# Designing a nanobody against an ABM domain-containing protein

Target, an ABM domain-containing protein: MKNVIVAQISVKKEFNTEFLDFAEIMVTKSNNEDGCITYRLNKDVYNDNEYLFYEEYINKEAIDFHNTSSHFIDFINKISPMLLKEPIINIY

Starting nanobody, numbered sequentially along the chain: EVQLVESGGGLVQPGRSLTLSCAASGFISSEDVMGWYRQAPGKQRELVAAIAGGITRDADSVKGRFTISRDNAKNSIYLQMNSLRPEDTALYYCAAFNWKLLRFYWGQGTQVTVSS

Folding the sequences together gives this model.
Amino acid sequence: MKNVIVAQISVKKEFNTEFLDFAEIMVTKSNNEDGCITYRLNKDVYNDNEYLFYEEYINKEAIDFHNTSSHFIDFINKISPMLLKEPIINIY
Amino acid sequence: EVQLVESGGGLVQPGRSLTLSCAASGFISSEDVMGWYRQAPGKQRELVAAIAGGITRDADSVKGRFTISRDNAKNSIYLQMNSLRPEDTALYYCAAFNWKLLRFYWGQGTQVTVSS
């Protein structure tokens, strides 16, 4: 069963600080979800506007809970105008 | 691109029922989240109910009274609202989330007013 999400996000450089402020809230609240095993944000060491979210959930229902949460919806709405290009998202 | 069109709102008395409908045009898979959100005057938009795959989630304030359903063949979702209360008065929005694109699509909203 696929339950790991890797999301690669490119942020416009003028929004780096604001993006990270919103991302901190997202990481904190996502890790408090009962079905979330791990929710991590990593920054590319060579490109300081390139980020990777590593997300691991106990099952598909936990992913669906995450994707309907207010903190997820709020985060997506706030960061949408900050994106440099379309995200790359894979499920494993 | 996805467009969402809500219908079914109106003025109703407390204790009565309404069914909201939302038709989506464009690409939406059964794995994408669709849902109903509402916004009362002076308040923030809040989740009412959502559905993805066969899994539903309801807000605590409507649990046991509202039921979301989805017809994949018609690319539509519905909200059955029973035992309506004045505090359910709000503009109700249909939403769809494409998790692969990290993008929300919103309808224009349909007004539900519950008053004597």
């Amino acid at each position: 069963m696929k339950n790991v999400i890797v999301a690669q996000i490119s942020v416009k450089k003028e929004f780096n600080t604001e993006f990270l402020d919103f991302a901190e809230i997202m990481v904190t609240k996502s890790n408090n979800e009962d079905g979330c095993i791990t929710y991590r944000l990593n920054k590319d060491v060579y490109n300081d506007n390139e980020y990777l979210f590593y997300e691991e959930y106990i099952n598909k229902e936990a992913i669906d809970f995450h994707n309907t949460s207010s903190h997820f919806i709020d985060f997506i709405n706030k960061i949408s105008p900050m994106l440099l290009k379309e995200p790359i998202i894979n499920i494993y | 691109e996805v467009q969402l069109v809500e219908s079914g709102g109106g003025l109703v008395q407390p204790g009565r029922s309404l069914t909201l409908s939302c038709a989506a045009s464009g690409f939406i898979s059964s794995e994408d989240v669709m849902g109903w959100y509402r916004q009362a005057p002076g308040k923030q938009r809040e989740l009412v109910a959502a559905i993805a795959g066969g899994i539903t989630r309801d807000a605590d304030s409507v649990k046991g009274r509202f039921t979301i359903s989805r017809d994949n063949a018609k690319n539509s979702i519905y909200l059955q609202m029973n035992s309506l209360r004045p505090e359910d008065t709000a503009l109700y929005y249909c939403a769809a989330f494409n998790w692969k694109l990290l993008r929300f699509y919103w309808g224009q909203g349909t007004q539900v007013t519950v008053s004597s």

All structures and effects here are computed rather than measured, with each outcome resting on how a model rates the predicted interface.

## CDR2 and CDR3 against the target's helices and strand

What does I55→P/R57→G do in the binder's CDR2, where I55 touches target E61, and R57 lies against target F65 and hydrogen-bonds to T68?

Result: The mutant ranks worse than the starting design, which remains the reference, the best design so far. It cannot be placed reliably on the target. Lost hydrogen bonds or an altered backbone could be responsible.

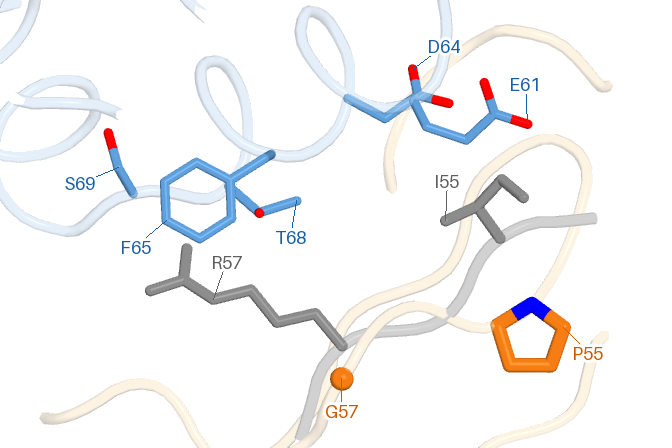
I55→P/R57→G overlaid on the reference pose near target E61, F65 and T68, with old side chains gray, new ones orange and target residues blue. In every panel, a dashed line is a polar contact in that particular model; a bond that most other predictions lack is treated as absent in the text.

How does L102→I fare in CDR3, where the leucine nestles among target I76, P87 and I89?

Result: It is predicted to be deleterious, and its binding mode is uncertain. The two side chains are similarly hydrophobic, so the position of the branch probably matters.

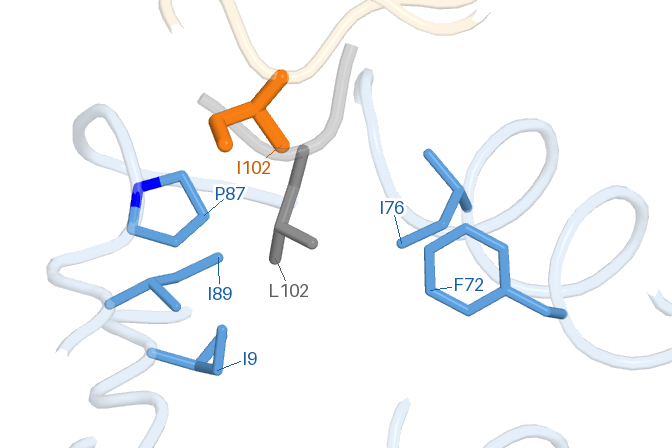
L102→I among target I76, P87 and I89.

What follows from W99→S/L101→D, given that binder W99 contacts target I89 and I91, and binder L101 rests against target E86?

Result: The mutant is predicted to bind worse and has no dependable placement. It may suffer from losing nonpolar surface, from putting a negative charge beside E86, or both.

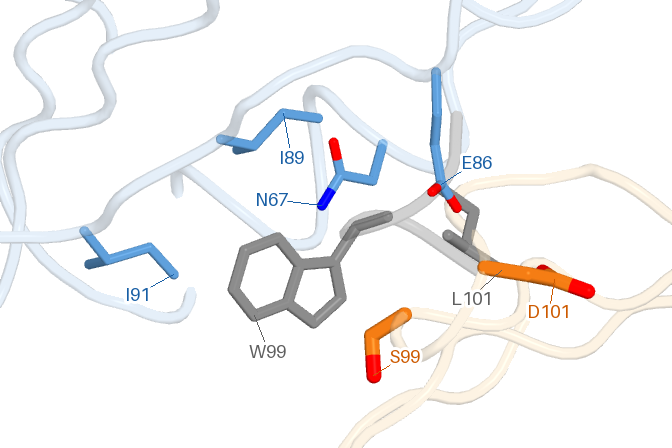
W99→S/L101→D overlaid on the reference pose near target E86, I89 and I91.

What happens when R57→H replaces the arginine that hydrogen-bonds to both the side chain and backbone of target T68?

Result: The mutation is predicted to be neutral and is not kept. Histidine touches T68 without those bonds. Binder L47 gains target I73, while binder F104 trades target F72 for N77, shifts that may offset the loss.

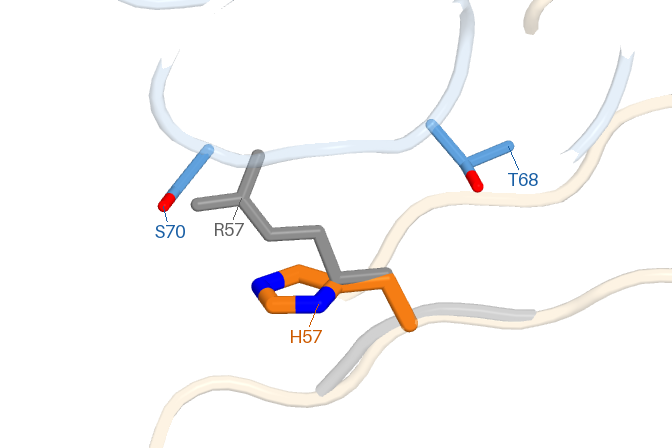
R57→H near target T68 and S70, with the old binder overlaid on the new pose.

How does F104→M affect CDR3, where the ring meets target F72, I73 and I76?

Result: The mutant ranks about the same, so the reference stands. Methionine retains only I73, which suggests that a flexible nonpolar chain can suffice here.

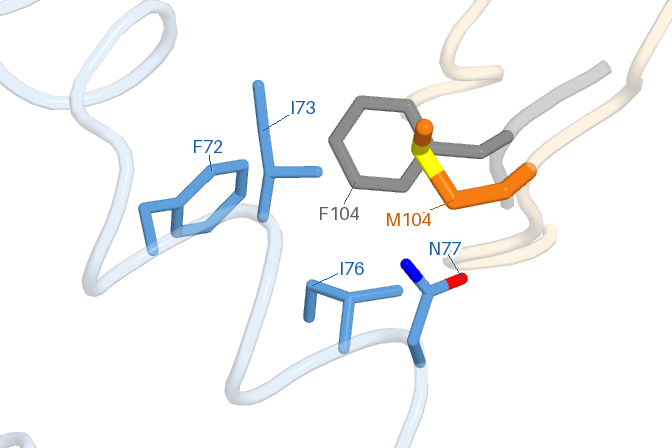
F104→M beside target F72, I73 and I76.

What does R57→Q do in place of the arginine lying along target F65 and T68?

Result: It is predicted to be beneficial, and this mutant becomes the reference. Glutamine touches both residues and hydrogen-bonds to T68 and the backbone of F65. Binder I55 also gains F65, and binder F104 exchanges target F72 for N77. That exchange also occurs with histidine, so the amide's fit against F65 is the likelier benefit.

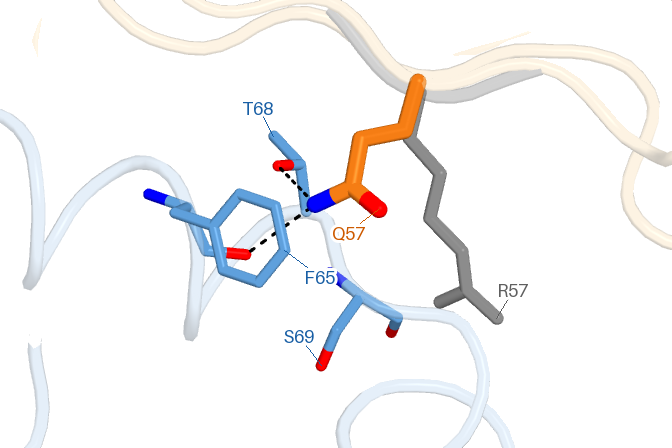
R57→Q near target F65, T68 and S69, with the old binder overlaid on the new pose.

## Around target D64 and T68

What is the effect of I51→N, at a CDR2 position that only grazes target T68?

Result: It is predicted to be neutral and is not carried forward. Asparagine is just as peripheral, which probably explains the tolerance.

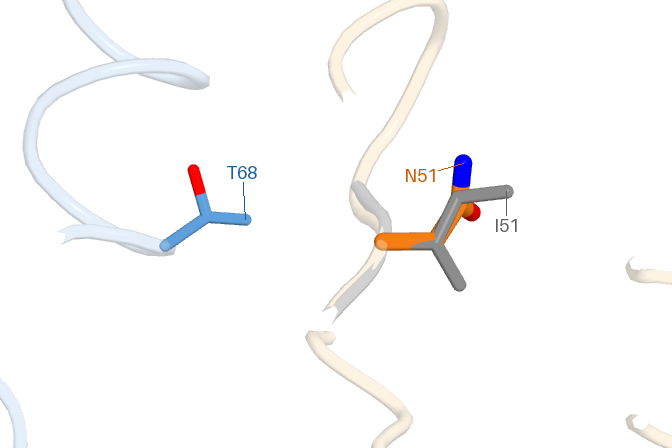
I51→N near target T68.

How does Q57→S fare, replacing the glutamine that hydrogen-bonds to target F65 and T68?

Result: It is expected to reduce affinity sharply, and the model cannot settle on a complex. Serine is also polar, but is probably too short to bridge the same partners.

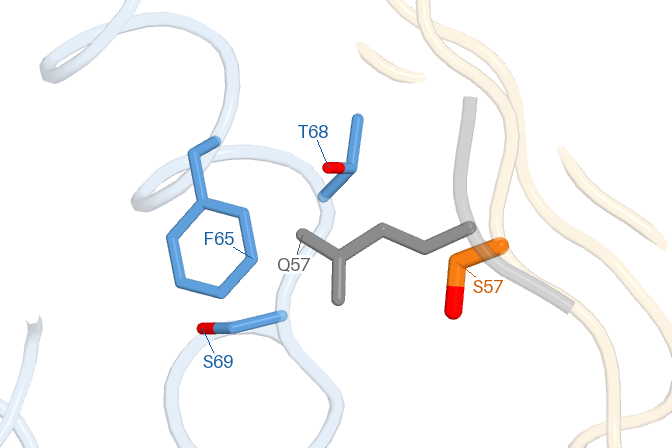
Q57→S beside target F65, T68 and S69.

What comes of I55→A/F104→L, when binder I55 covers target E61, D64 and F65, and binder F104 meets target I73, I76 and N77?

Result: The pair ranks worse, with no trustworthy new contacts to inspect. Both side chains shrink and may bury less surface, though neither can be blamed alone.

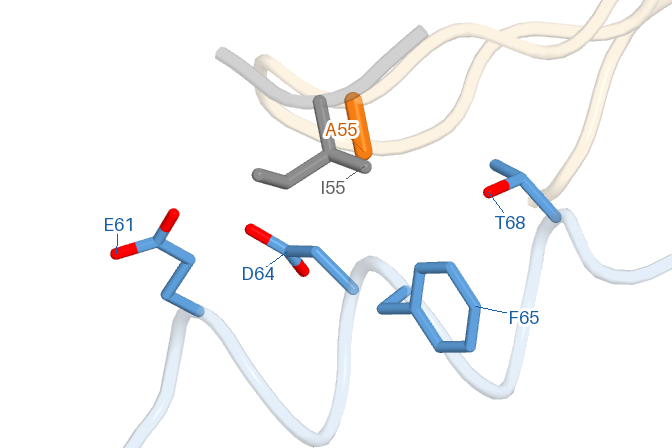
I55→A near target E61, D64 and F65.

What does G53→N do in CDR2, where glycine only brushes target D64?

Result: The ranking is essentially unchanged, and glycine stays. The asparagine hydrogen-bonds to D64 and binder Q57 gains target S69, but binder A52 loses D64 and binder W99 loses target I89. The gains and losses may cancel.

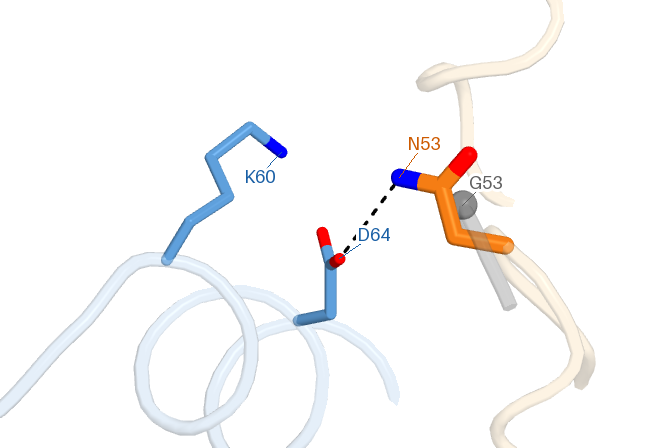
G53→N beside target K60 and D64.

How does A50→W fare, given that this CDR2 alanine sits against target T68?

Result: The mutant is predicted to bind far worse, and its position on the target is unresolved. A spot where a methyl group already reaches the target probably lacks room for an indole.

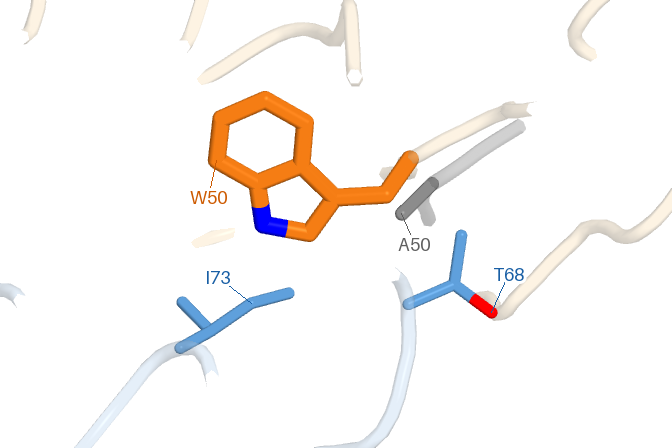
A50→W near target T68 and I73.

## CDR3, the hydrophobic patch and its borders

What happens with G53→M/F104→Y, where binder G53 skims target D64 and binder F104 lies on target I73, I76 and N77?

Result: The combination is predicted to be strongly deleterious and yields no reliable complex. Methionine might crowd the helix, or the tyrosine hydroxyl might be buried without a partner. The two effects cannot be separated.

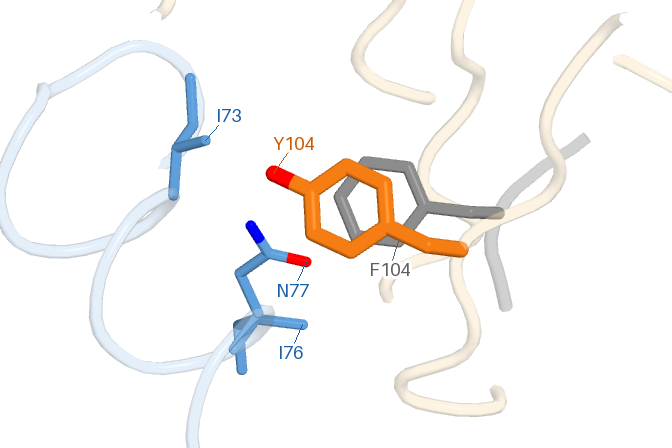
F104→Y beside target I73, I76 and N77.

What does F97→L do in CDR3, where the ring presses against target F72 and I76?

Result: This mutant ranks far better and becomes the reference. Leucine keeps F72 but not I76, and binder W99 loses a contact with target I5. The contacts do not explain the gain, though a smaller side chain may relieve crowding.

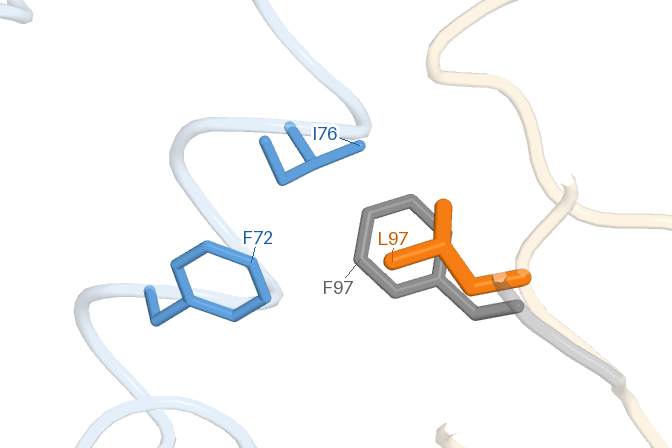
F97→L facing target F72 and I76.

How does A52→N fare in CDR2, where alanine touches target D64?

Result: It is expected to reduce affinity. Asparagine leaves D64 and hydrogen-bonds to target N67, while binder W99 regains target I5. The new bond may not repay the cost of stripping water from the amide.

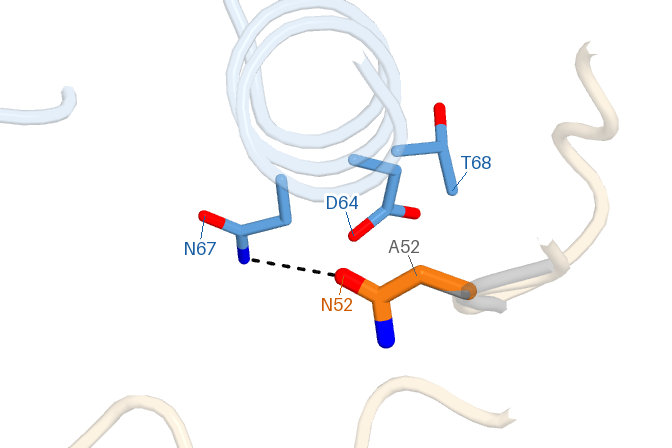
A52→N near target D64, N67 and T68.

What follows from V33→Y/K100→S, with V33 of CDR1 against target N67 and K100 of CDR3 against target E86?

Result: The mutant ranks far worse. Tyrosine hydrogen-bonds to target D64 and N67, while serine hardly reaches E86. Framework contacts also change: binder L47 leaves target S70 and I73 for T68, and binder Y37 bonds to the T68 backbone. The bulky ring may displace the binder, and losing a positive charge near E86 could also contribute.

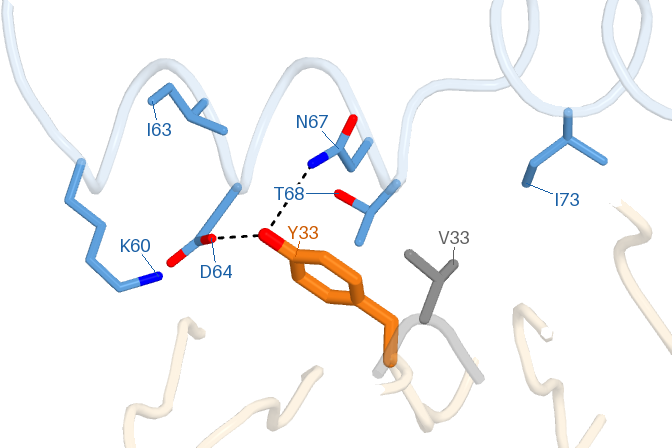
V33→Y beside target D64, N67 and T68.

What is the effect of R103→P, where the CDR3 arginine makes only glancing contact with target S80?

Result: It is predicted to be deleterious. Proline likewise scarcely meets S80, but binder L97 moves from target F72 to I73, and binder L102 loses target I76. Proline's constrained backbone probably reshapes the loop.

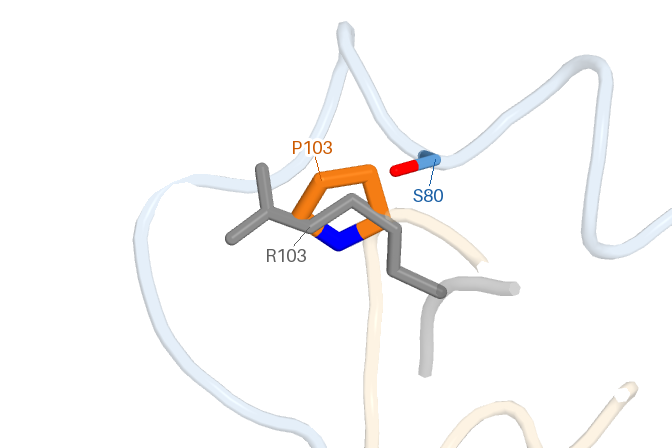
R103→P near target S80.

How does N98→L/W99→L fare, when binder N98 has no consistent target contact and binder W99 now touches target N67, F72 and I89?

Result: The pair is expected to enhance affinity and joins the reference. L98 still lacks a steady partner, and L99 keeps N67 and F72. Binder L97 gains target I76, while binder A52 loses target D64. CDR3 may seat better, but either mutation could be responsible.

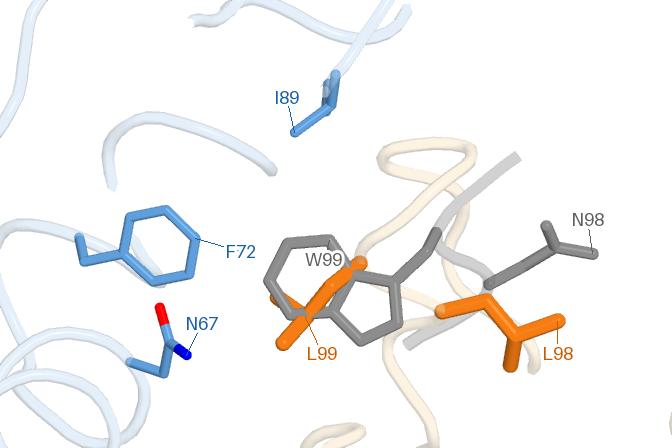
N98→L/W99→L near target N67, F72 and I89.

## CDR2 beside target F65

What does Q57→Y do in place of the amide bonded to target T68 and the F65 backbone?

Result: The mutant is predicted to bind worse and is set aside. Tyrosine rests on target T68 and S70 but makes neither hydrogen bond, again suggesting that glutamine's reach and geometry suit this site.

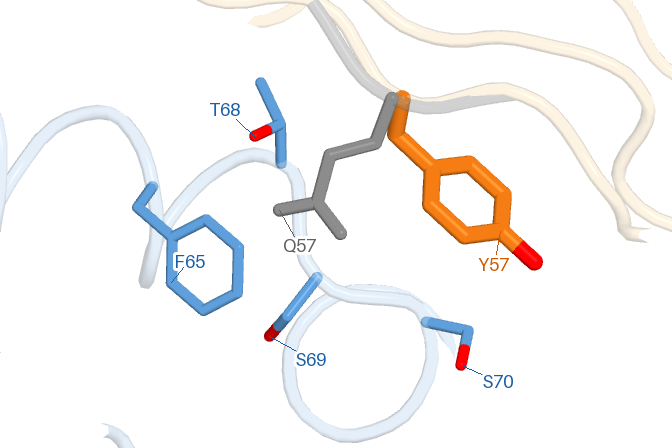
Q57→Y beside target F65, T68 and S70.

## The whole interface

The best design carries R57→Q/F97→L/N98→L/W99→L. It ranks far better than the start, and its interface is predicted with confidence.

Final nanobody: EVQLVESGGGLVQPGRSLTLSCAASGFISSEDVMGWYRQAPGKQRELVAAIAGGITQDADSVKGRFTISRDNAKNSIYLQMNSLRPEDTALYYCAALLLKLLRFYWGQGTQVTVSS

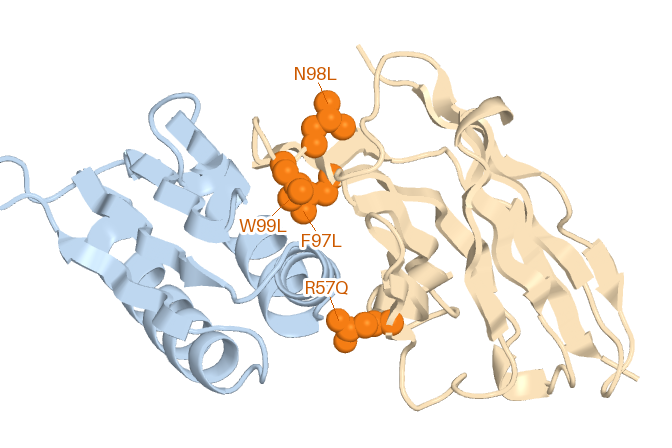
The final complex, with the target pale blue, the binder pale orange and the side chains that differ from the start as orange spheres.

The predictions favor a nonpolar CDR3 over target F72, I73, I76 and I89. Leucine is preferred to phenylalanine at binder position 97 and to isoleucine at 102, and leucines at 98 and 99 are favored as a pair. Position 104 accepts phenylalanine or, in the starting background, methionine.

In CDR2, they favor glutamine at 57 to hydrogen-bond with target F65 and T68, and small alanines at 50 and 52. Binder I55 covers target E61, D64 and F65, though it is never mutated alone. Two further contacts are modelled but untested: a salt bridge from binder E31 to target K60, and a hydrogen bond from binder Y37 to target N77.

The predictions disfavor tryptophan at binder position 50, serine or tyrosine at 57, proline at 103, and the polar pair W99→S/L101→D. Extra hydrogen bonds to target D64 or N67 bring no predicted gain in the mutants that form them, so fit appears to matter more than added contacts.